# Nanobody mutations against the Luteococcus mini-circle protein

The target is the mini-circle protein from Luteococcus.

Target sequence: MSTDRILLEFTLTKFDELFELIGGAGDELANRRPSAQGANSLYAIGAHVLGMVRFWSCTTNRGVEVERDRDAEFTATGSVAELLERAAVERERFITDVVSVRAHSVPARKPEGRDEQWLVSCHGVLLHVFEEICQHLGHAELTRDLLRG

Starting nanobody, numbered sequentially: QVQLQESGGGLVQAGGSLRLSCAASGRSLIFRAVGWYRQAPGKEREFVATITGVGKINYADSVKGRFTISRDNAKNTVYLQMNSLKPEDTAVYYCAASNLSIGADGTLDDYMPYWGQGTQVTVSS

Backbone model:
Amino acid sequence: MSTDRILLEFTLTKFDELFELIGGAGDELANRRPSAQGANSLYAIGAHVLGMVRFWSCTTNRGVEVERDRDAEFTATGSVAELLERAAVERERFITDVVSVRAHSVPARKPEGRDEQWLVSCHGVLLHVFEEICQHLGHAELTRDLLRG
Amino acid sequence: QVQLQESGGGLVQAGGSLRLSCAASGRSLIFRAVGWYRQAPGKEREFVATITGVGKINYADSVKGRFTISRDNAKNTVYLQMNSLKPEDTAVYYCAASNLSIGADGTLDDYMPYWGQGTQVTVSS
């Protein structure tokens, strides 16, 4: 097994930490936005991560077109229980997407206008997914702390 | 490190009902498979029911139709509703939870490394 198994485990660890954080906040706190301009709620951060993961691991790496409304992710509100159910389904799908591609393969469907160095391989795309989740986890931790006070 | 604590066991007459709870602390049960197992004196531990992180449920044939497993992620708890109890259901009931790690082929491992201490269920005739 290559290094992608380790990357998958690190990625899922941070994914799980994010959704544990959101789950622990409850509906009211998770849907509240900080007063800072442009700040997102915990719920919206979670919704965005689910859309982002699917876009990179499924559409980009596997070439399967999936409808996504990125703007709606950042304004999303709702039941934390329902978001966690979505996260569980998307978590299973993400694992399937990762094991369905060879790490060194070129992504099946690169986004137009993007030429970042990590887009040269499915592994690079998955590393970017890990990077994004870690960044959003940090945002979520700070957001939770700001909202509590 | 998730810690599991069962509760809800006791003495009940045949035909009665009990609801077992498996409460977790330390880490969340989110995304984990959780199962109930039981062990009667002198017998091997046997599977009763499982619920996966996505909500897929399996029952042992001996309890199907009488027992219902459910999870409440907000309370970090899994339940086993036991109806139409029989003396054969007498056992110590254990809950167990899976790792979050991946199996060798990239699937989740069904291995249950986390176990509670058990709760006694006694069904009298």
């Amino acid at each position: 097994m290559s290094t992608d198994r380790i990357l998958l485990e690190f990625t899922l660890t941070k994914f799980d930490e994010l959704f544990e954080l959101i789950g622990g906040a409850g509906d009211e706190l998770a849907n509240r936005r900080p007063s800072a301009q442009g700040a997102n709620s915990l719920y919206a951060i979670g919704a965005h991560v689910l859309g982002m993961v699917r876009f990179w691991s499924c559409t980009t790496n596997r070439g399967v077109e999936v409808e996504r409304d990125r703007d709606a992710e950042f304004t999303a509100t709702g039941s934390v229980a329902e978001l966690l159910e979505r996260a569980a389904v998307e978590r299973e799908r993400f694992i399937t997407d990762v094991v369905s591609v060879r790490a060194h393969s070129v992504p099946a469907r690169k986004p137009e206008g993007r030429d970042e160095q990590w887009l040269v391989s499915c592994h690079g795309v998955l590393l970017h997914v890990f990077e994004e989740i870690c960044q959003h986890l940090g945002h979520a931790e700070l957001t939770r702390d700001l909202l509590r006070g | 490190q998730v810690q599991l604590q069962e509760s809800g066991g006791g003495l009940v007459q045949a035909g009665g009902s009990l609801r077992l709870s498996c409460a977790a602390s330390g880490r969340s049960l989110i995304f984990r498979a959780v199962g109930w197992y039981r062990q009667a004196p002198g017998k091997e531990r046997e599977f009763v029911a499982t619920i996966t992180g996505v909500g897929k449920i399996n029952y042992a044939d001996s309890v199907k139709g009488r027992f219902t497993i459910s999870r409440d992620n907000a309370k970090n708890t899994v339940y086993l509703q036991m109806n139409s109890l029989k003396p054969e259901d007498t056992a110590v009931y254990y809950c167990a939870a899976s790792n979050l790690s991946i199996g060798a082929d990239g699937t989740l491992d069904d291995y249950m490394p986390y176990w509670g201490q058990g709760t006694q269920v006694t069904v009298s005739s």

All structures and binding outcomes described here come from computation, not experiment.

## Trial 1: V54A

Binder V54, in CDR2, rests against target A88 and E92. With alanine there, predicted affinity is higher, and V54A enters the baseline. A54 contacts target V89 and E92, and binder T52, G53 and A54 all gain hydrogen bonds to E92, the latter two through the backbone. The smaller side chain probably lets the loop approach this carboxylate.

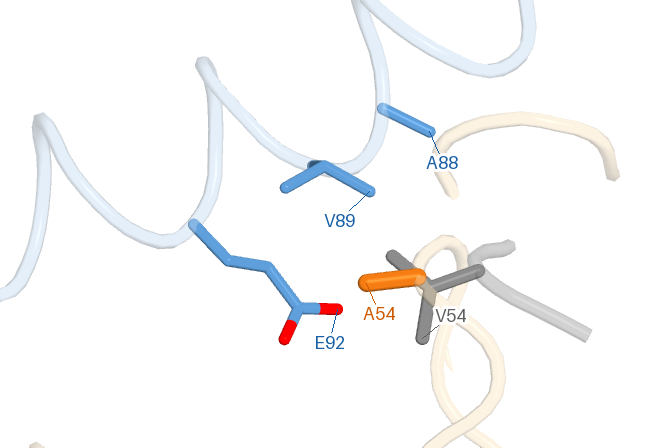
V54A is shown with the old side chain gray, the new one orange, and target A88, V89 and E92 blue. Only one of the repeated predictions is pictured each time, with dashes for its possible hydrogen bonds; the text goes by what most predictions agree on, which may be fewer bonds.

## Trial 2: I30R+L100I+S101D+D110E

In CDR1, I30 contacts target L84. In CDR3, L100 meets target E9, L12 and R91, S101 grazes R91 and I95, and D110 has no stable partner. The variant comes out far behind in the prediction. The pose shifts, and D101 lies near target E92, so charge repulsion may contribute.

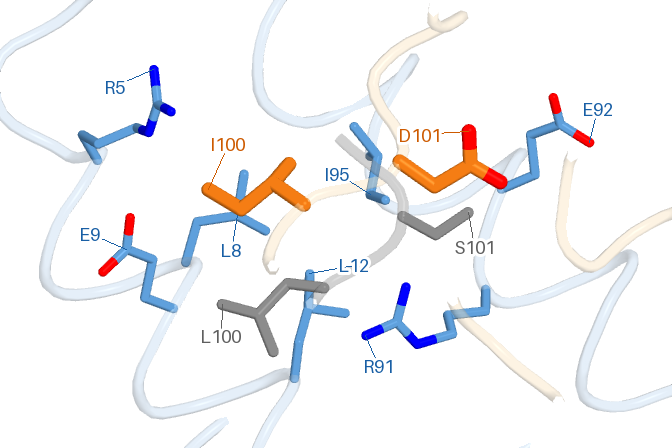
L100I and S101D appear with target R5, E9, L12, R91, E92 and I95.

## Trial 3: F31W+L100E

CDR1 residue F31 nestles among target F15, D16, F19, A87, A88 and R91, while binder L100 lies against E9 and L12. The pair is predicted to be severely damaging, and no reliable pose emerges. Tryptophan may overfill the pocket, or glutamate may repel target E9.

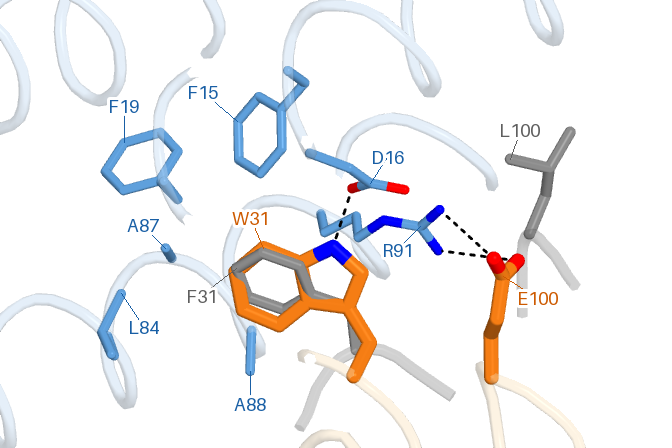
F31W and L100E are shown with target F15, D16, F19, A87, A88 and R91.

## Trial 4: A104L

A104, in CDR3, makes no lasting target contact. Leucine gives a much lower predicted affinity. It reaches target R5, but binder G53 loses its hydrogen bond to E92 and binder L100 leaves E9. In this background, the added bulk may unsettle neighboring contacts.

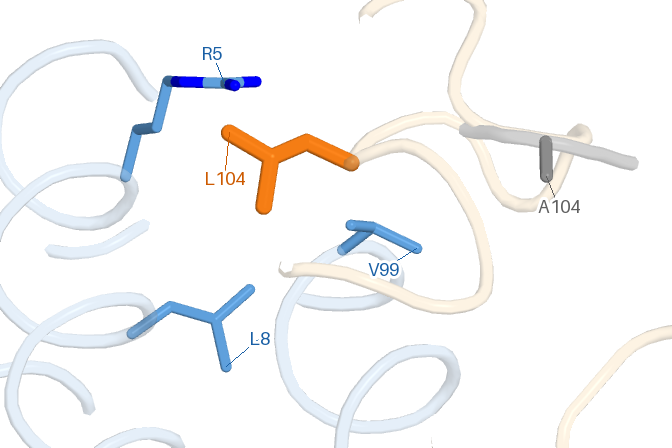
A104L is drawn with target R5, L8 and V99, the old binder overlaid on the new pose.

## Trial 5: N99F+A104L

Neither CDR3 residue steadily engages the target in the baseline. Predicted affinity is about unchanged, and the pair is not kept. F99 takes over target E9 and L12 from binder L100 and forms a backbone hydrogen bond to R91, while L104 meets target R5 and V99. N99F thus appears to offset the cost of A104L.

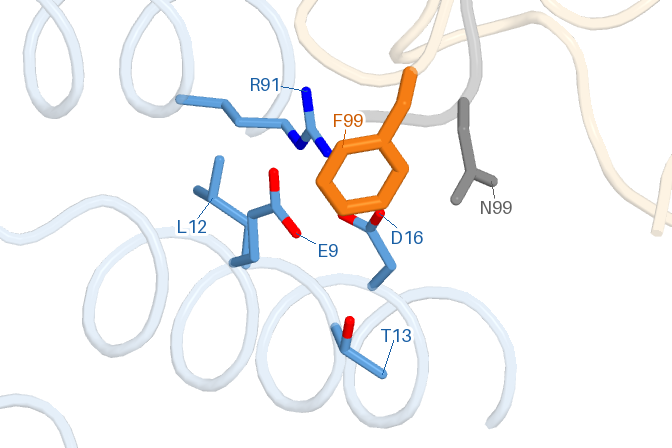
N99F appears with target E9, L12, T13, D16 and R91.

## Trial 6: S101P+D109A

In CDR3, S101 brushes target R91 and I95, and D109 forms a salt bridge with target R5. The mutations are predicted to be tolerated, without gain, so the baseline stands. The salt bridge disappears, but binder F31 and N99 gain backbone hydrogen bonds to R91, which may compensate.

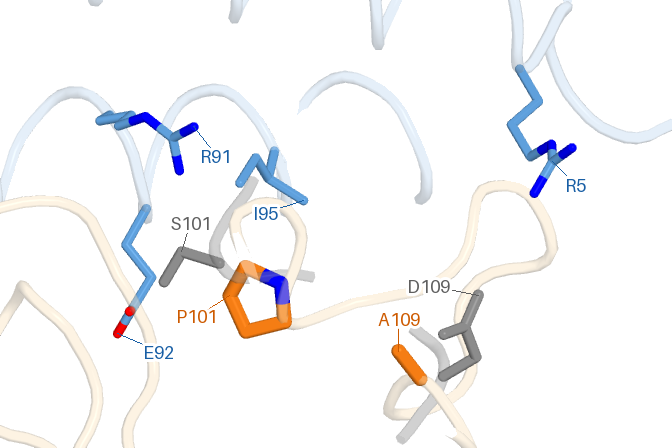
S101P and D109A are shown with target R5, R91, E92 and I95.

## Trial 7: F31V+T52P

Binder F31 fills the pocket beside target F19, and T52 in CDR2 hydrogen-bonds to target E92. This variant is expected to be a much weaker binder. It docks differently, with neither new residue in steady contact. Valine is probably too small for the pocket, and proline lacks threonine's hydroxyl.

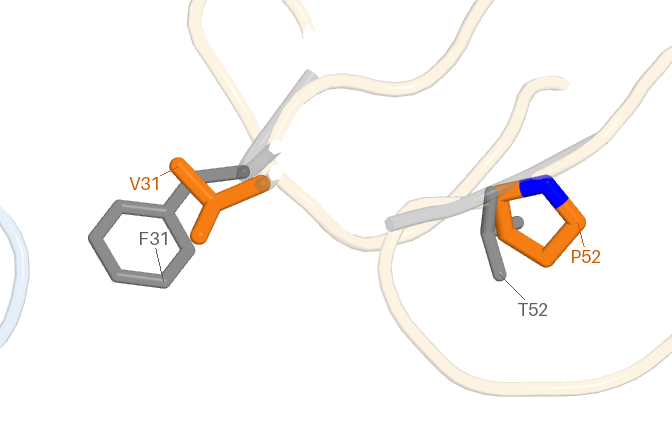
F31V and T52P are shown with the old binder overlaid on the new pose and no target residue near enough to draw.

## Trial 8: I30R+I57T+S101D+I102A

Binder I30 contacts target L84, I57 in CDR2 has no steady partner, and S101 and I102 only skim the target, the latter at E9. Predicted affinity is far lower. The complex cannot be modelled reliably, so contacts offer no explanation, though aspartate near target E92 is again a suspect.

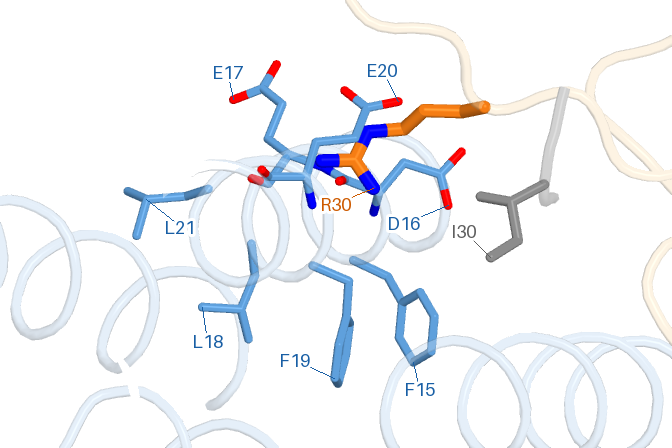
I30R is drawn with target F15, D16, F19 and E20, the variant overlaid on the earlier pose.

## Trial 9: N99F

Binder N99, which lacks a stable contact, now changes alone. The variant comes out about level in the prediction and is not kept. F99 covers target E9 and L12 and bonds to R91 through its backbone, but binder L100 loses L12, suggesting an exchange of contacts with little net gain.

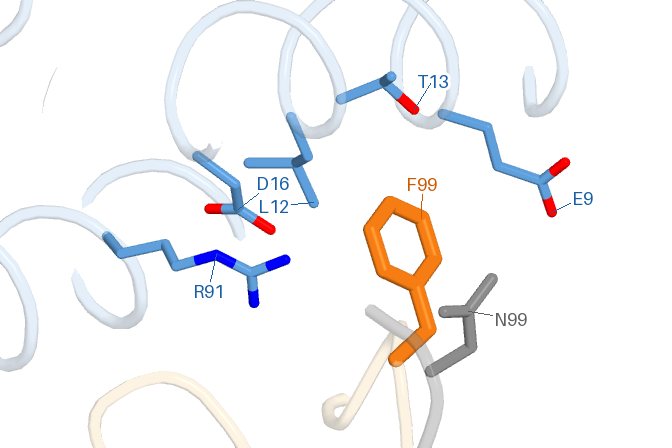
N99F is shown beside target E9, L12, T13, D16 and R91.

## Trial 10: I30L

Binder I30 leans on target L84. Its isomer leucine is predicted to be damaging. L30 still touches L84, yet binder L100 loses its packing against target E9 and L12. The altered branching may subtly change how the nanobody sits.

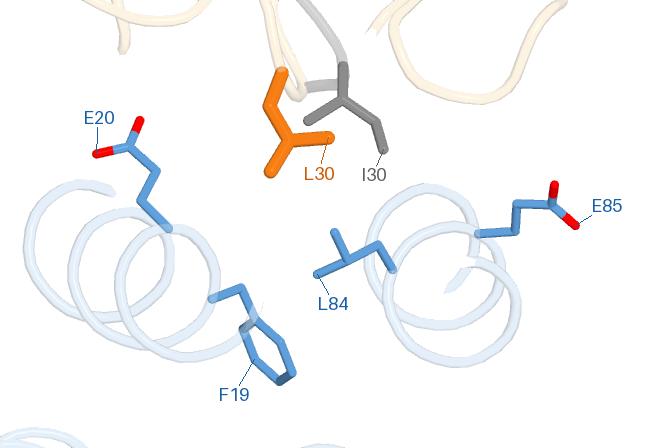
I30L appears with target F19, E20, L84 and E85.

## Trial 11: F31I+S101R

Binder F31 occupies its pocket, and S101 lightly touches target R91 and I95. The pair comes out far behind in the prediction, with no dependable pose. Loss of the aromatic ring is a plausible cause, although a new arginine near target R91 could also be unfavorable.

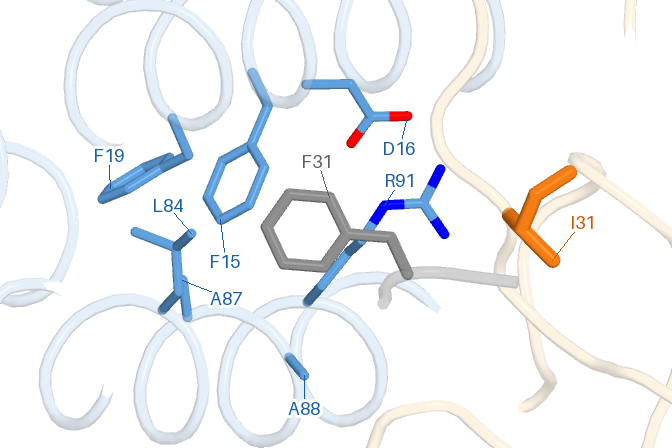
F31I is drawn with target F15, F19, A87, A88 and R91, the variant overlaid on the earlier pose.

## Trial 12: L100V+D109A

Binder L100 lies against target E9 and L12 and hydrogen-bonds to R91, while binder D109 pairs with R5. The result is expected to be a weaker binder. V100 only grazes the surface, and the salt bridge is gone. Since D109A is tolerated alongside S101P, valine's shorter reach is the likelier cause, though it is not tested alone.

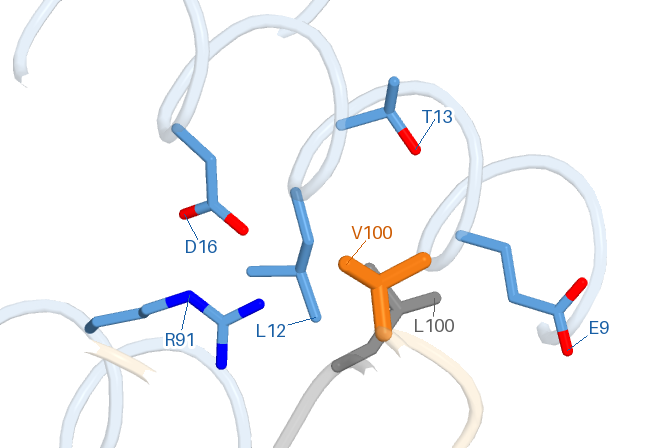
L100V is shown with target E9, L12, T13, D16 and R91.

## Trial 13: F31W+G53Y+A54R+I102Q

On the binder, F31 fills the pocket, G53 and A54 hold target E92 through backbone hydrogen bonds, and I102 brushes target E9. The set is predicted to be highly damaging and yields no trustworthy pose. Larger side chains at 31, 53 and 54 probably crowd a close-fitting surface.

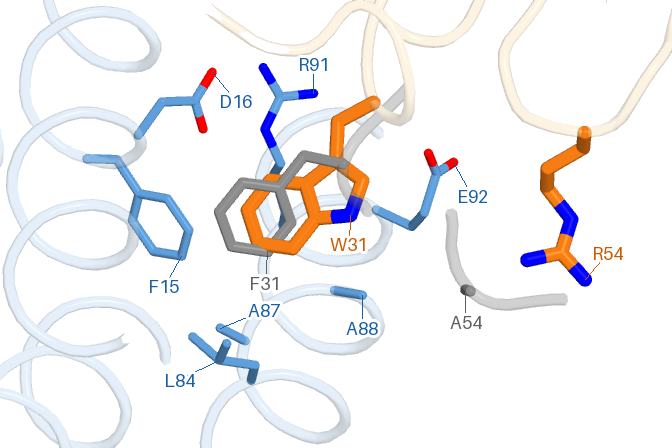
F31W and A54R appear with target F15, D16, A87, A88, R91 and E92.

## Trial 14: I30R+R32W+N99F+S101P

Binder I30 touches target L84, R32 in CDR1 and N99 have no steady partners, and S101 skims target R91 and I95. The combination comes out ahead in the prediction and becomes the baseline.

In a shifted pose, R30 retains target L84, and F99 spreads over target E9, L12 and T13. Binder F31 and F99 both form backbone hydrogen bonds to R91, while binder R27 loses its salt bridge with target E20. Proline may stiffen CDR3 in a shape that suits F99, but no single mutation can be credited.

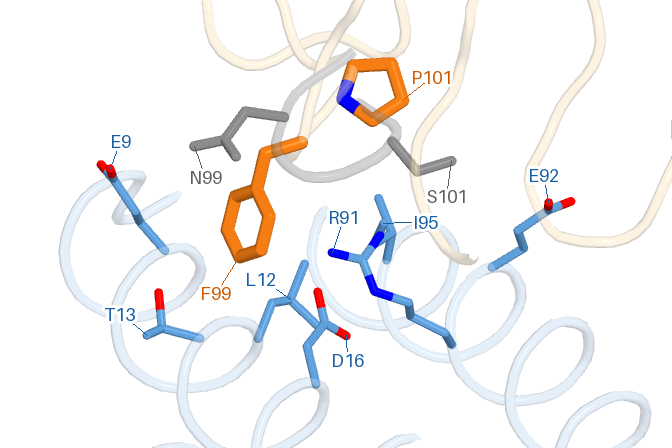
N99F and S101P are shown with target E9, L12, T13, R91 and I95.

## Trial 15: W32P+F99H

Binder W32 lightly contacts target D16, and F99 covers the patch around target L12. Predicted affinity is much lower, and the binder's placement becomes uncertain. Proline may distort the backbone next to F31, and the more polar histidine may suit L12 poorly.

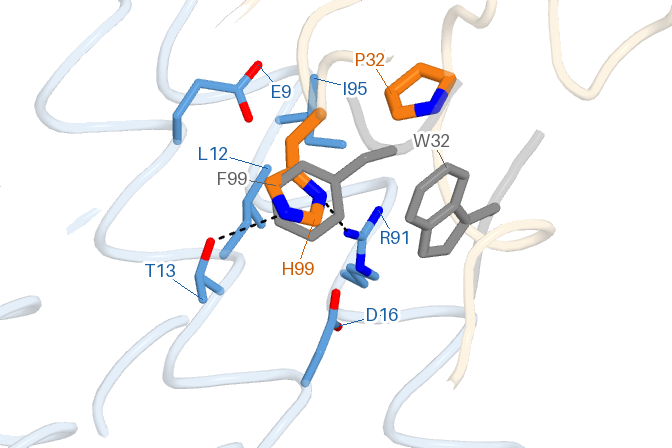
F99H and W32P appear with target E9, L12, T13, D16 and R91.

## Trial 16: A33L+I102L

A33, in CDR1, has no stable target contact, while binder I102 now rests on target I95 and V99. The pair is predicted to be advantageous and joins the baseline. L33 also lacks a steady partner, L102 keeps only V99, and binder A54 and F99 lose packing against target E92 and E9, respectively. These contacts do not explain the gain.

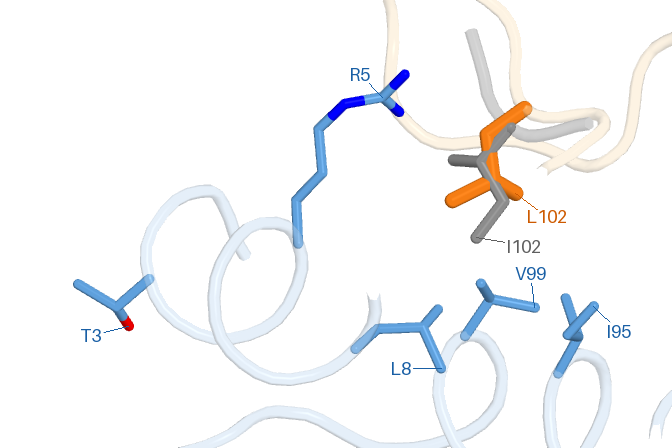
I102L is shown with target T3, R5, L8, I95 and V99.

## Trial 17: F99W+L100Y

Binder F99 sits on target L12 and T13, and binder L100 on L8, E9 and I95. The larger aromatics come out behind in the prediction. W99 keeps the backbone bond to target R91 but trades T13 for E9, while Y100 contacts target R5, L8 and L12. Losing the hydrophobic contact with I95 may contribute.

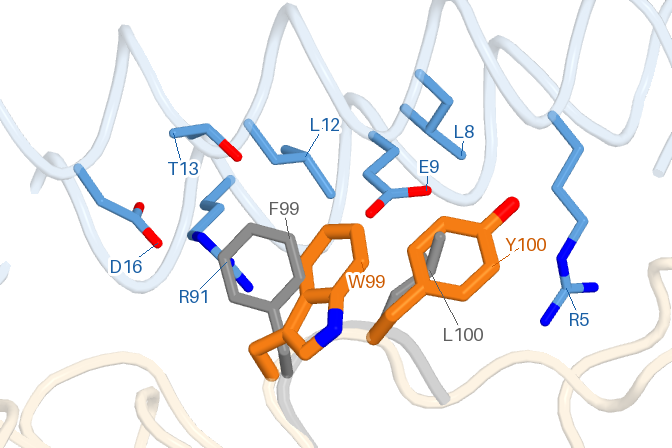
F99W and L100Y appear with target R5, L8, E9, L12, T13 and R91.

## Trial 18: T52Y+K56Y+F99Y+G106F

In CDR2, T52 hydrogen-bonds to target E92 and K56 has no steady partner. In CDR3, F99 covers target L12 and T13, and G106 grazes target V99. The variant is expected to be a far weaker binder.

Y52 touches E92 without the hydrogen bond, Y99 leaves L12 and T13 to bond with target E9, and neither Y56 nor F106 engages steadily. Packing against target L84, A88 and V89 is also lost, which new contacts elsewhere apparently cannot offset.

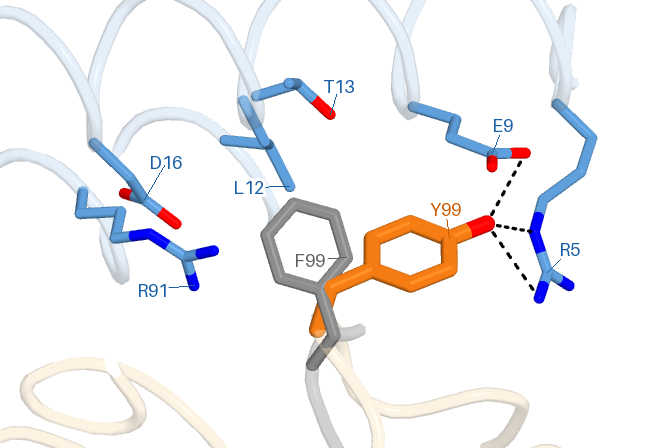
F99Y is shown with target R5, E9, L12, T13, D16 and R91.

## Final design and target preferences

The best design comes from trial 16 and carries I30R+R32W+A33L+V54A+N99F+S101P+I102L. Its predicted affinity is far higher than that of the starting nanobody, and its interface is modelled with confidence.

Final sequence: QVQLQESGGGLVQAGGSLRLSCAASGRSLRFWLVGWYRQAPGKEREFVATITGAGKINYADSVKGRFTISRDNAKNTVYLQMNSLKPEDTAVYYCAASFLPLGADGTLDDYMPYWGQGTQVTVSS

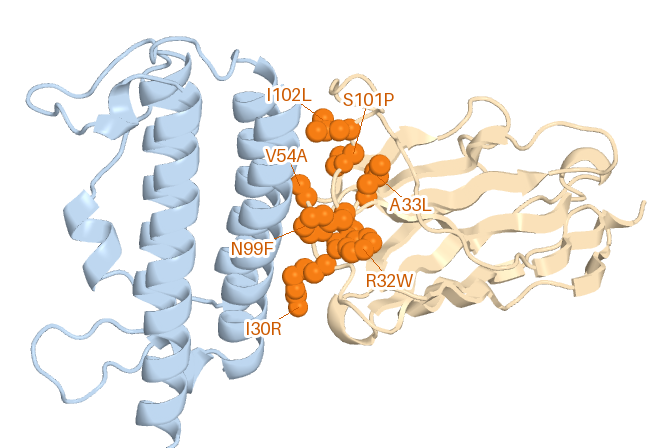
The whole final complex shows the target in pale blue and the binder in pale orange, with side chains that differ from the start as orange spheres.

The predictions favor well-fitted hydrophobic side chains on the target's helices. Binder F31 occupies the pocket by target F19, A87 and A88, binder F99 covers L12 and T13, and both hydrogen-bond to target R91 through their backbones. Binder L100 extends this surface to target L8 and I95, while L102 and L108 meet target V99.

At the acidic residues, the predictions favor hydrogen-bond donors and positive charge. A compact CDR2, with T52 and a small A54, holds target E92, while binder S28 and R30 engage target E20 through a hydrogen bond and a salt bridge, respectively.

Variants that replace F31, T52 or L100, add bulk at binder positions 52 to 54, place an acid at 100 or 101, or exchange F99 for another aromatic all have lower predicted affinity. These mutations occur only in combinations, so their individual costs remain inferences.